The binding site on the growth inhibitor PemK from Corynebacterium posed a problem of mixed chemistry. Its strands and loops placed aliphatic side chains close to acidic and basic ones, so a binder had to cover apolar surface while compensating any charges it removed from water. A nanobody (VHH) against this site was varied by single substitutions, each made in the best design so far, termed the incumbent. All structures and changes in binding were obtained by computationally evaluating predicted complexes, and none was measured.

The target sequence was: MPRNIYYAPDMDGNAEPGEVVWVTMPSHPPRQRSMLVVGRERNEVLGLLISPESEHANDERWLGIGAGEWHESGKPCWVRLDKTLIVPESDLHRSGTIIPPRRFERVANRLRDRFDWG

The starting nanobody sequence was: EVQLLESGGGEVQPGGSLRLSCAASGFTISSKLMSWYRQAPGKQREWVSVITSSGITEYAESVKGRFTISRDNAKNTLYLQMSSLRAEDTAVYYCAKDVLFSGPPDLENVDYWGQGTLVTVKP

The predicted pose of the binder on its target:
Amino acid sequence: MPRNIYYAPDMDGNAEPGEVVWVTMPSHPPRQRSMLVVGRERNEVLGLLISPESEHANDERWLGIGAGEWHESGKPCWVRLDKTLIVPESDLHRSGTIIPPRRFERVANRLRDRFDWG
Amino acid sequence: EVQLLESGGGEVQPGGSLRLSCAASGFTISSKLMSWYRQAPGKQREWVSVITSSGITEYAESVKGRFTISRDNAKNTLYLQMSSLRAEDTAVYYCAKDVLFSGPPDLENVDYWGQGTLVTVKP
Repeated sequence: MPRNIYYAPDMDGNAEPGEVVWVTMPSHPPRQRSMLVVGRERNEVLGLLISPESEHANDERWLGIGAGEWHESGKPCWVRLDKTLIVPESDLHRSGTIIPPRRFERVANRLRDRFDWG
Repeated sequence: EVQLLESGGGEVQPGGSLRLSCAASGFTISSKLMSWYRQAPGKQREWVSVITSSGITEYAESVKGRFTISRDNAKNTLYLQMSSLRAEDTAVYYCAKDVLFSGPPDLENVDYWGQGTLVTVKP
């Protein structure tokens, strides 16, 4: 089943592609994990993990999205392209953070080119 | 308080069937990711199946075609129908509530675990 990807962040509705959202992980202590929304399936969002680890610059499974409000570190970040996260909307935390459209399009093009997205 | 209470385990011959149940309290399962995991003696706990809040299901390759995950939202209960059971299916089976799902599954995504129910498939 092809996954379609398009830039459509919505400031007032449900989380849509282009928005950055957070999930509280059940570690000790609990930690936030940010992800870039890239799709939806009914009551769930599809997301890509965001990480500030600089080793990702040398790993084709990751794509740089620069620094911004999408991670608490403030450092340049990467999104993981080969592992799609599924999260129920009821478990998401939103702050209204939006990735710029040019950076999102680079992610979308890589997903289409290398990971069988539409 | 969140609780997950498994039942339905037992001894079964190879090729046999069992249905596991997991009664949930403290949250509504229909809005969450619900999974089954299992742990054979001396091995790491491994993911078996998930049902998403949208009703989409996924299975570990080792059980695909033999196991069916389902839920009854009115009873707030998760099920695992197991058929064509094999000796390697012998394990303690755990109901779990996940905060997210990814492939391959990661145990650190599990928010709450049940107590487990033992399934023994005799040689």

Residues were numbered sequentially along each chain, without an antibody numbering scheme. In the starting model, CDR1 lay against target P88, S90 and D91, and CDR2 formed hydrogen bonds around target E44. CDR3 covered an apolar patch comprising target V23, M25, P26 and L85, and paired its backbone with that of target I86.

The first round introduced E108D in CDR3, which was disfavored by the calculation. The glutamate had only grazed target M25 and P26, and the aspartate variant could not be placed reliably on the target. The substitution kept the charge and removed a methylene group, so reach may have mattered, but such faint contacts did not explain the loss.

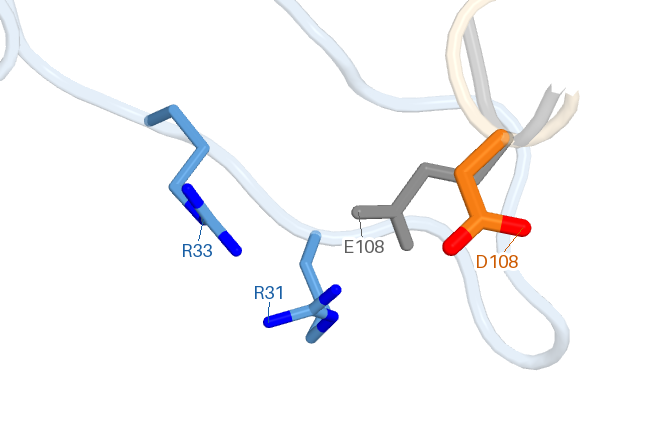
Binder substitution E108D is shown with the old side chain in gray, the new one in orange, and target R31 and R33 in blue. The close-ups each come from a single predicted structure, whose polar contacts are dashed; the text counts only contacts that most of the models share.

K32Y, in CDR1, gave a much poorer predicted binder. The lysine had rested against target D91 and formed a salt bridge with it, whereas no dependable binding mode emerged with tyrosine. A neutral phenol cannot replace an ammonium group in an ion pair, which suggested that the charge helped to anchor this loop.

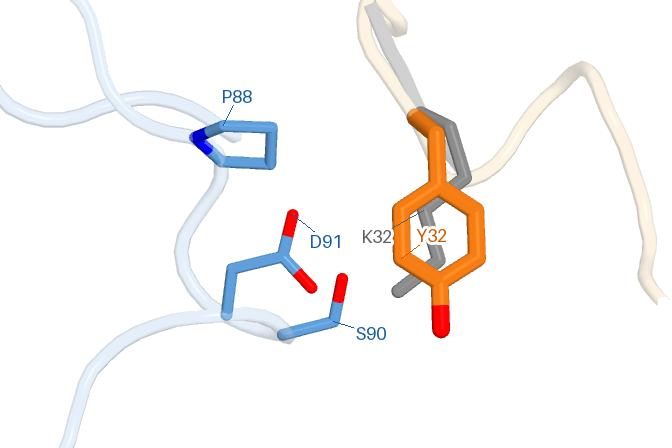
The K32Y variant is laid onto the earlier design's pose beside target P88, S90 and D91.

The predicted effect of V99I in CDR3 was negative. Valine had nestled against target V23, M25 and P26, but the orientation of the isoleucine variant was uncertain. Since both residues are apolar and β-branched, the extra carbon may have been hard to accommodate.

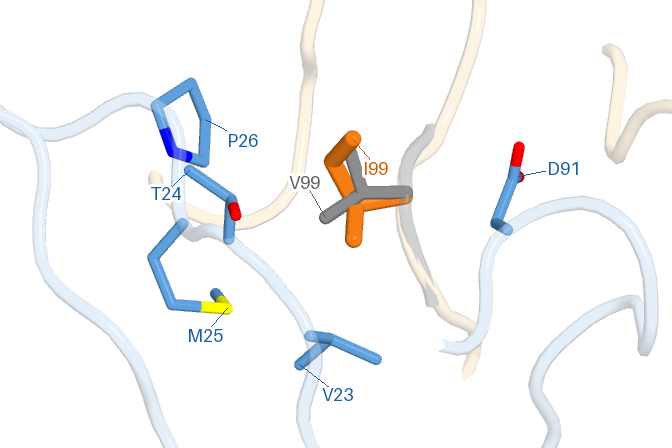
V99I is shown with target V23, T24, M25, P26 and D91.

D111V, also in CDR3, was predicted to be strongly deleterious. The aspartate had made only marginal contact with target P26, and the variant yielded no trustworthy complex. The contacts did not account for so large an effect, although a role for aspartate in shaping the loop was conceivable.

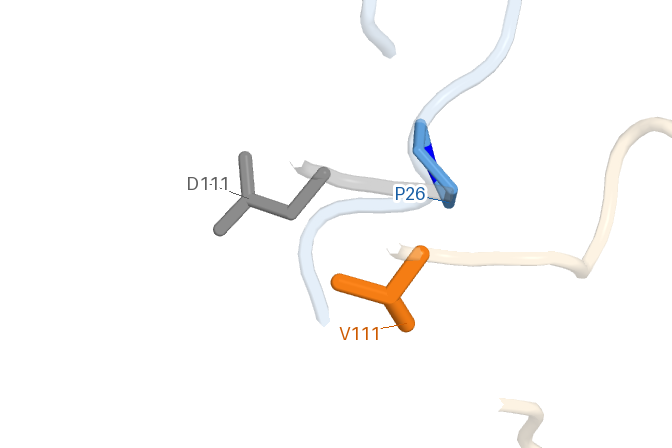
D111V is drawn alongside target P26.

The next round tested V99T, which the calculation strongly disfavored. Threonine nearly preserves the shape of valine, but would have presented a hydroxyl to target V23, M25 and P26, and its binding geometry remained unresolved. Taken with the isoleucine result, this suggested that the position was sensitive to both size and polarity.

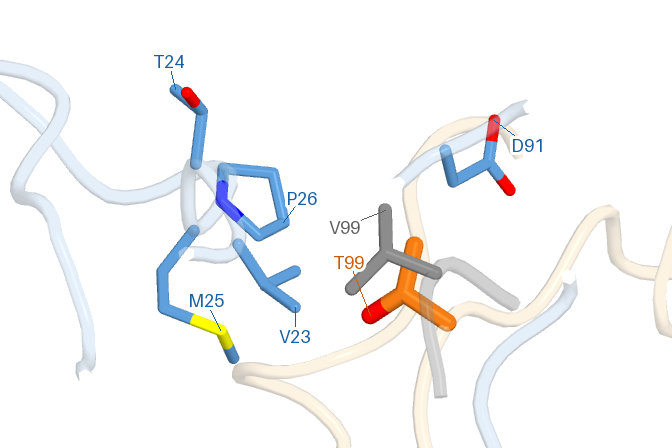
The V99T variant is superimposed on the earlier pose, with target V23 to P26 and D91.

L100W in CDR3 was predicted to destabilize the complex markedly. Leucine had lain against target M25 and L85, whereas the tryptophan variant had no well-defined placement. A broad, rigid indole probably fitted poorly where a smaller aliphatic group had sufficed.

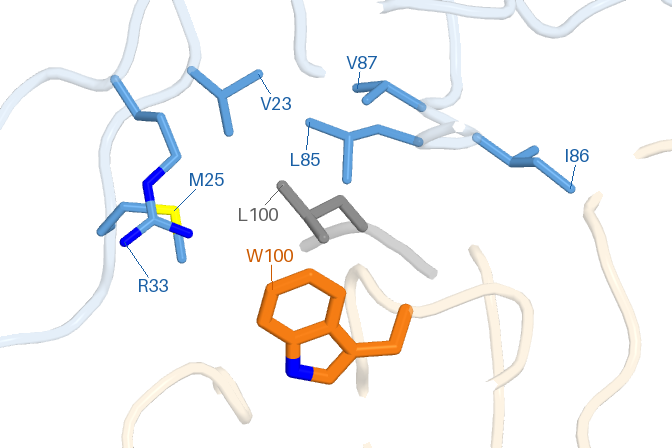
L100W is overlaid on the earlier pose among target residues including M25, L85 and V87.

In CDR2, S54K likewise produced a far poorer predicted binder. Serine had contacted target R42 while hydrogen bonding to E44 and to the backbone of E41. The lysine variant could not be positioned with confidence. Despite the nearby acids, a long cationic chain was presumably unable to reproduce these short-range bonds, and it may also have been repelled by R42.

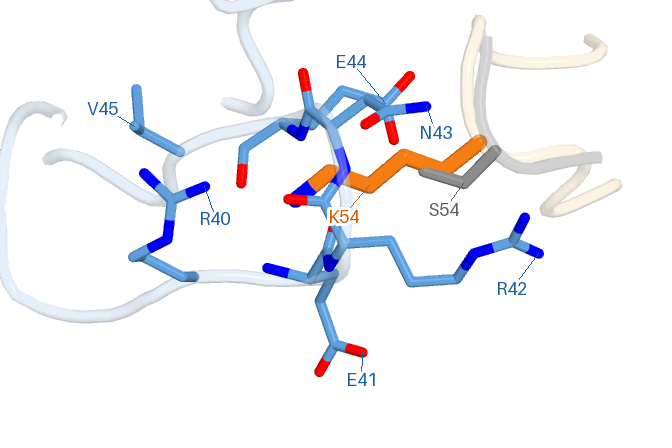
S54K is laid onto the earlier pose next to target R40 to V45.

S102E in CDR3 was predicted to be deleterious, leaving the starting design as the incumbent. Serine had sat against target K83, and although glutamate could in principle pair with that lysine, no reliable model supported such a bridge. The larger, charged group may have been costly to bury.

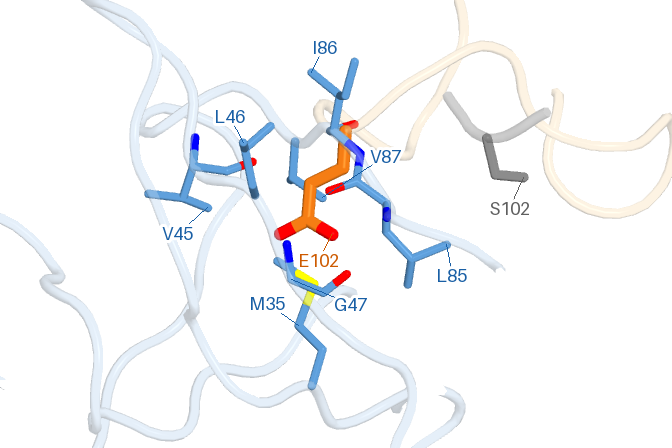
S102E is superimposed on the earlier pose with target residues including M35, L85, I86 and V87.

G103Y in CDR3 was favored by the calculation and was carried forward. Glycine had made no persistent contact, and tyrosine only brushed target K83 and T84. Elsewhere, binder S31 lost its backbone hydrogen bond to target S90, and binder V99 lost its packing with target V23 and M25. These changes did not explain the gain, though replacing a flexible glycine may have restricted the loop to a useful conformation.

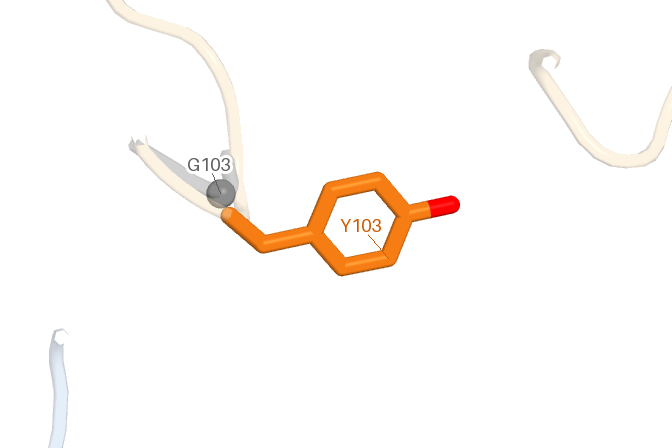
G103Y is shown alone, with no target residue near enough to be drawn.

Added to this incumbent, N109W in CDR3 was predicted to stabilize the complex and was retained. Asparagine had scarcely reached target M25, whereas tryptophan spread across V23, M25, P26 and R33. Binder E108 also gained packing against target M25. The benefit plausibly came from the indole covering apolar surface, including the part that binder V99 no longer touched, with the arginine offering a further suitable partner for an aromatic ring.

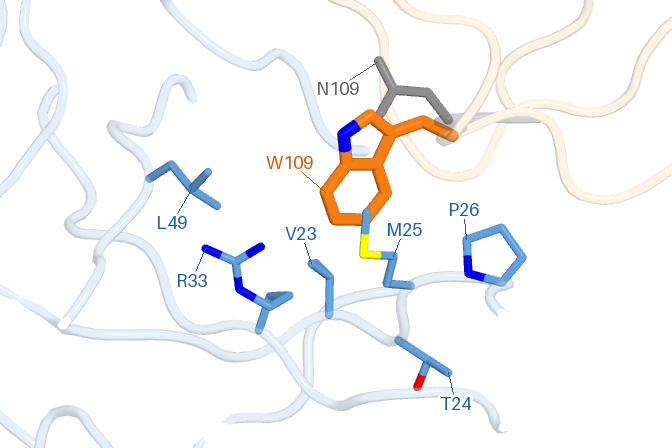
N109W is shown with target V23 to P26, R33 and L49.

Relative to the G103Y/N109W incumbent, T52Y in CDR2 was predicted to be neutral and was not kept. Threonine had hydrogen bonded to target E44 in the starting model but by now touched it only lightly. Tyrosine lay against both E44 and I86 of the target, showing that added contact need not improve predicted binding.

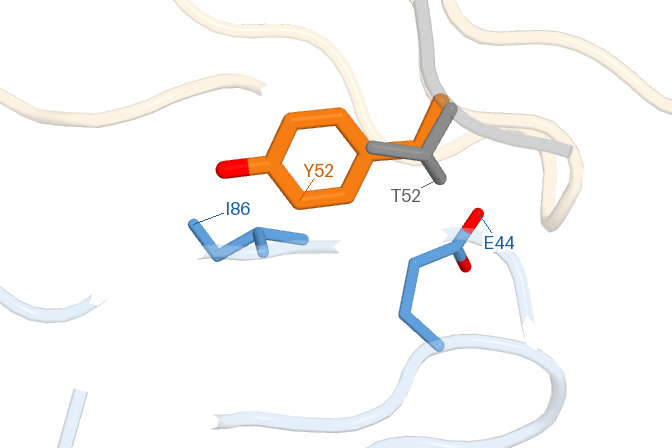
T52Y is drawn with target E44 and I86.

F101I in CDR3 left predicted binding essentially unchanged, and the incumbent stood. Isoleucine preserved the main-chain hydrogen bond that phenylalanine had made with target I86. Binder Y103 gained a backbone hydrogen bond with target T84 and packing against I86, which may have offset any cost of removing the ring.

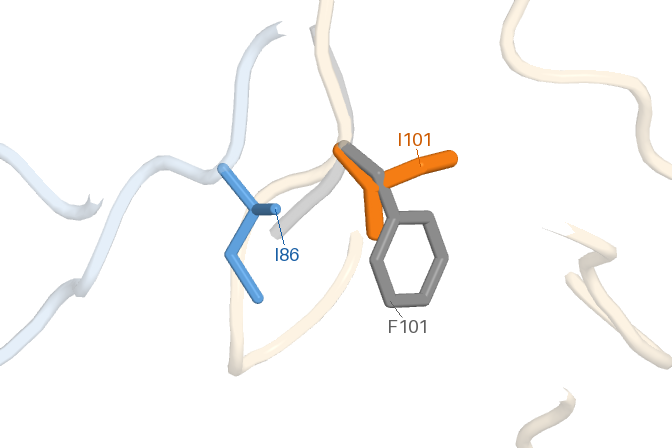
F101I is shown beside target I86.

With S54W in CDR2, the predicted effect was negative. In the incumbent, the serine had made backbone hydrogen bonds to target R42 and E44 and a further bond to E44. Tryptophan leaned on target E41, R42 and E44 but retained none of this bonding. As with lysine, a large residue appeared to be a poor exchange for a compact hydrogen-bonding one.

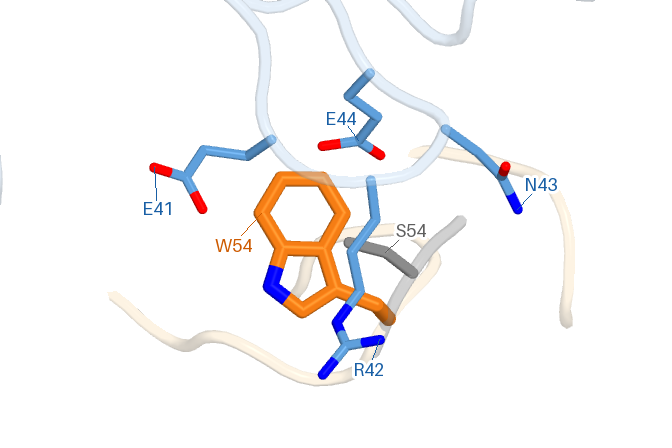
S54W is shown with target E41, R42, N43 and E44.

The calculation was indifferent to F101V, which was not adopted. The backbone bond to target I86 again persisted, and binder Y103 made the same new contacts with target T84 and I86 as in the isoleucine variant. The similar results for three apolar residues of different size implied that this position acted mainly through its main chain.

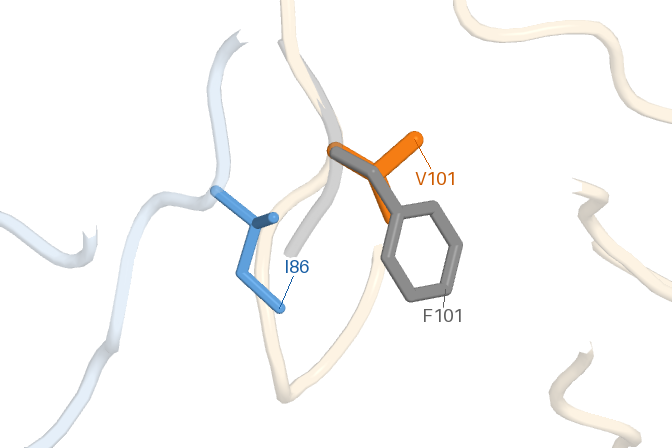
F101V is drawn next to target I86.

D106Y in CDR3 was strongly disfavored by the calculation. Aspartate had formed a salt bridge with target K83 in the incumbent, while tyrosine rested on K83 and hydrogen bonded to both it and R80. Binder S54 also lost its backbone bond to target E44, and binder E108 its packing with target M25. Neutral hydrogen bonds apparently could not replace the ion pair, although the losses elsewhere may have contributed.

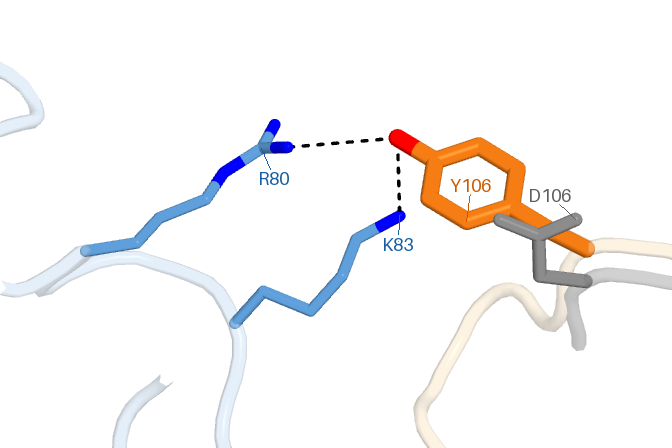
D106Y is shown with target R80 and K83.

The best design overall was therefore G103Y/N109W, a far better predicted binder than the starting nanobody, with an interface modelled at moderate confidence.

Its sequence was: EVQLLESGGGEVQPGGSLRLSCAASGFTISSKLMSWYRQAPGKQREWVSVITSSGITEYAESVKGRFTISRDNAKNTLYLQMSSLRAEDTAVYYCAKDVLFSYPPDLEWVDYWGQGTLVTVKP

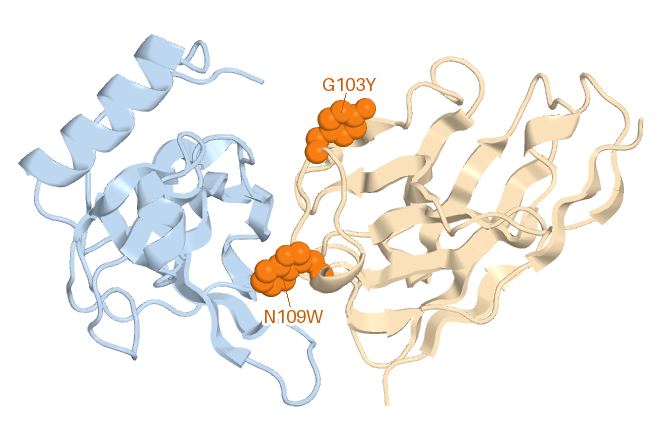
The final complex is shown with the target in pale blue, the binder in pale orange, and the side chains of G103Y/N109W as orange spheres.

Taken together, the predictions favored a binder that covered the apolar patch of PemK while keeping specific polar partners around it. On the patch, they preferred a large aromatic residue at binder position 109, over target V23, M25, P26 and R33, with valine at 99 against target P26 and leucine at 100 against target L85 and V87. Binder L33, which was never varied, covered target P88. The polar contacts came from cationic binder K32 opposite target D91, anionic binder D106 opposite target K83, and the small binder residues S53 and S54 bonded to target E44. Binder position 101 supplied a backbone bond to target I86 and accepted phenylalanine, isoleucine or valine, while tyrosine was preferred to glycine at 103 for reasons that remained unclear.

The predictions argued against replacing either salt-bridging residue with tyrosine, enlarging binder positions 54, 99 or 100, making 99 polar, or placing glutamate at 102. They also cautioned against treating lightly contacting residues, such as binder E108 and D111, as free to change. Added bulk was predicted to help only where the original residue had made little or no contact with the target, and even there it did not always do so.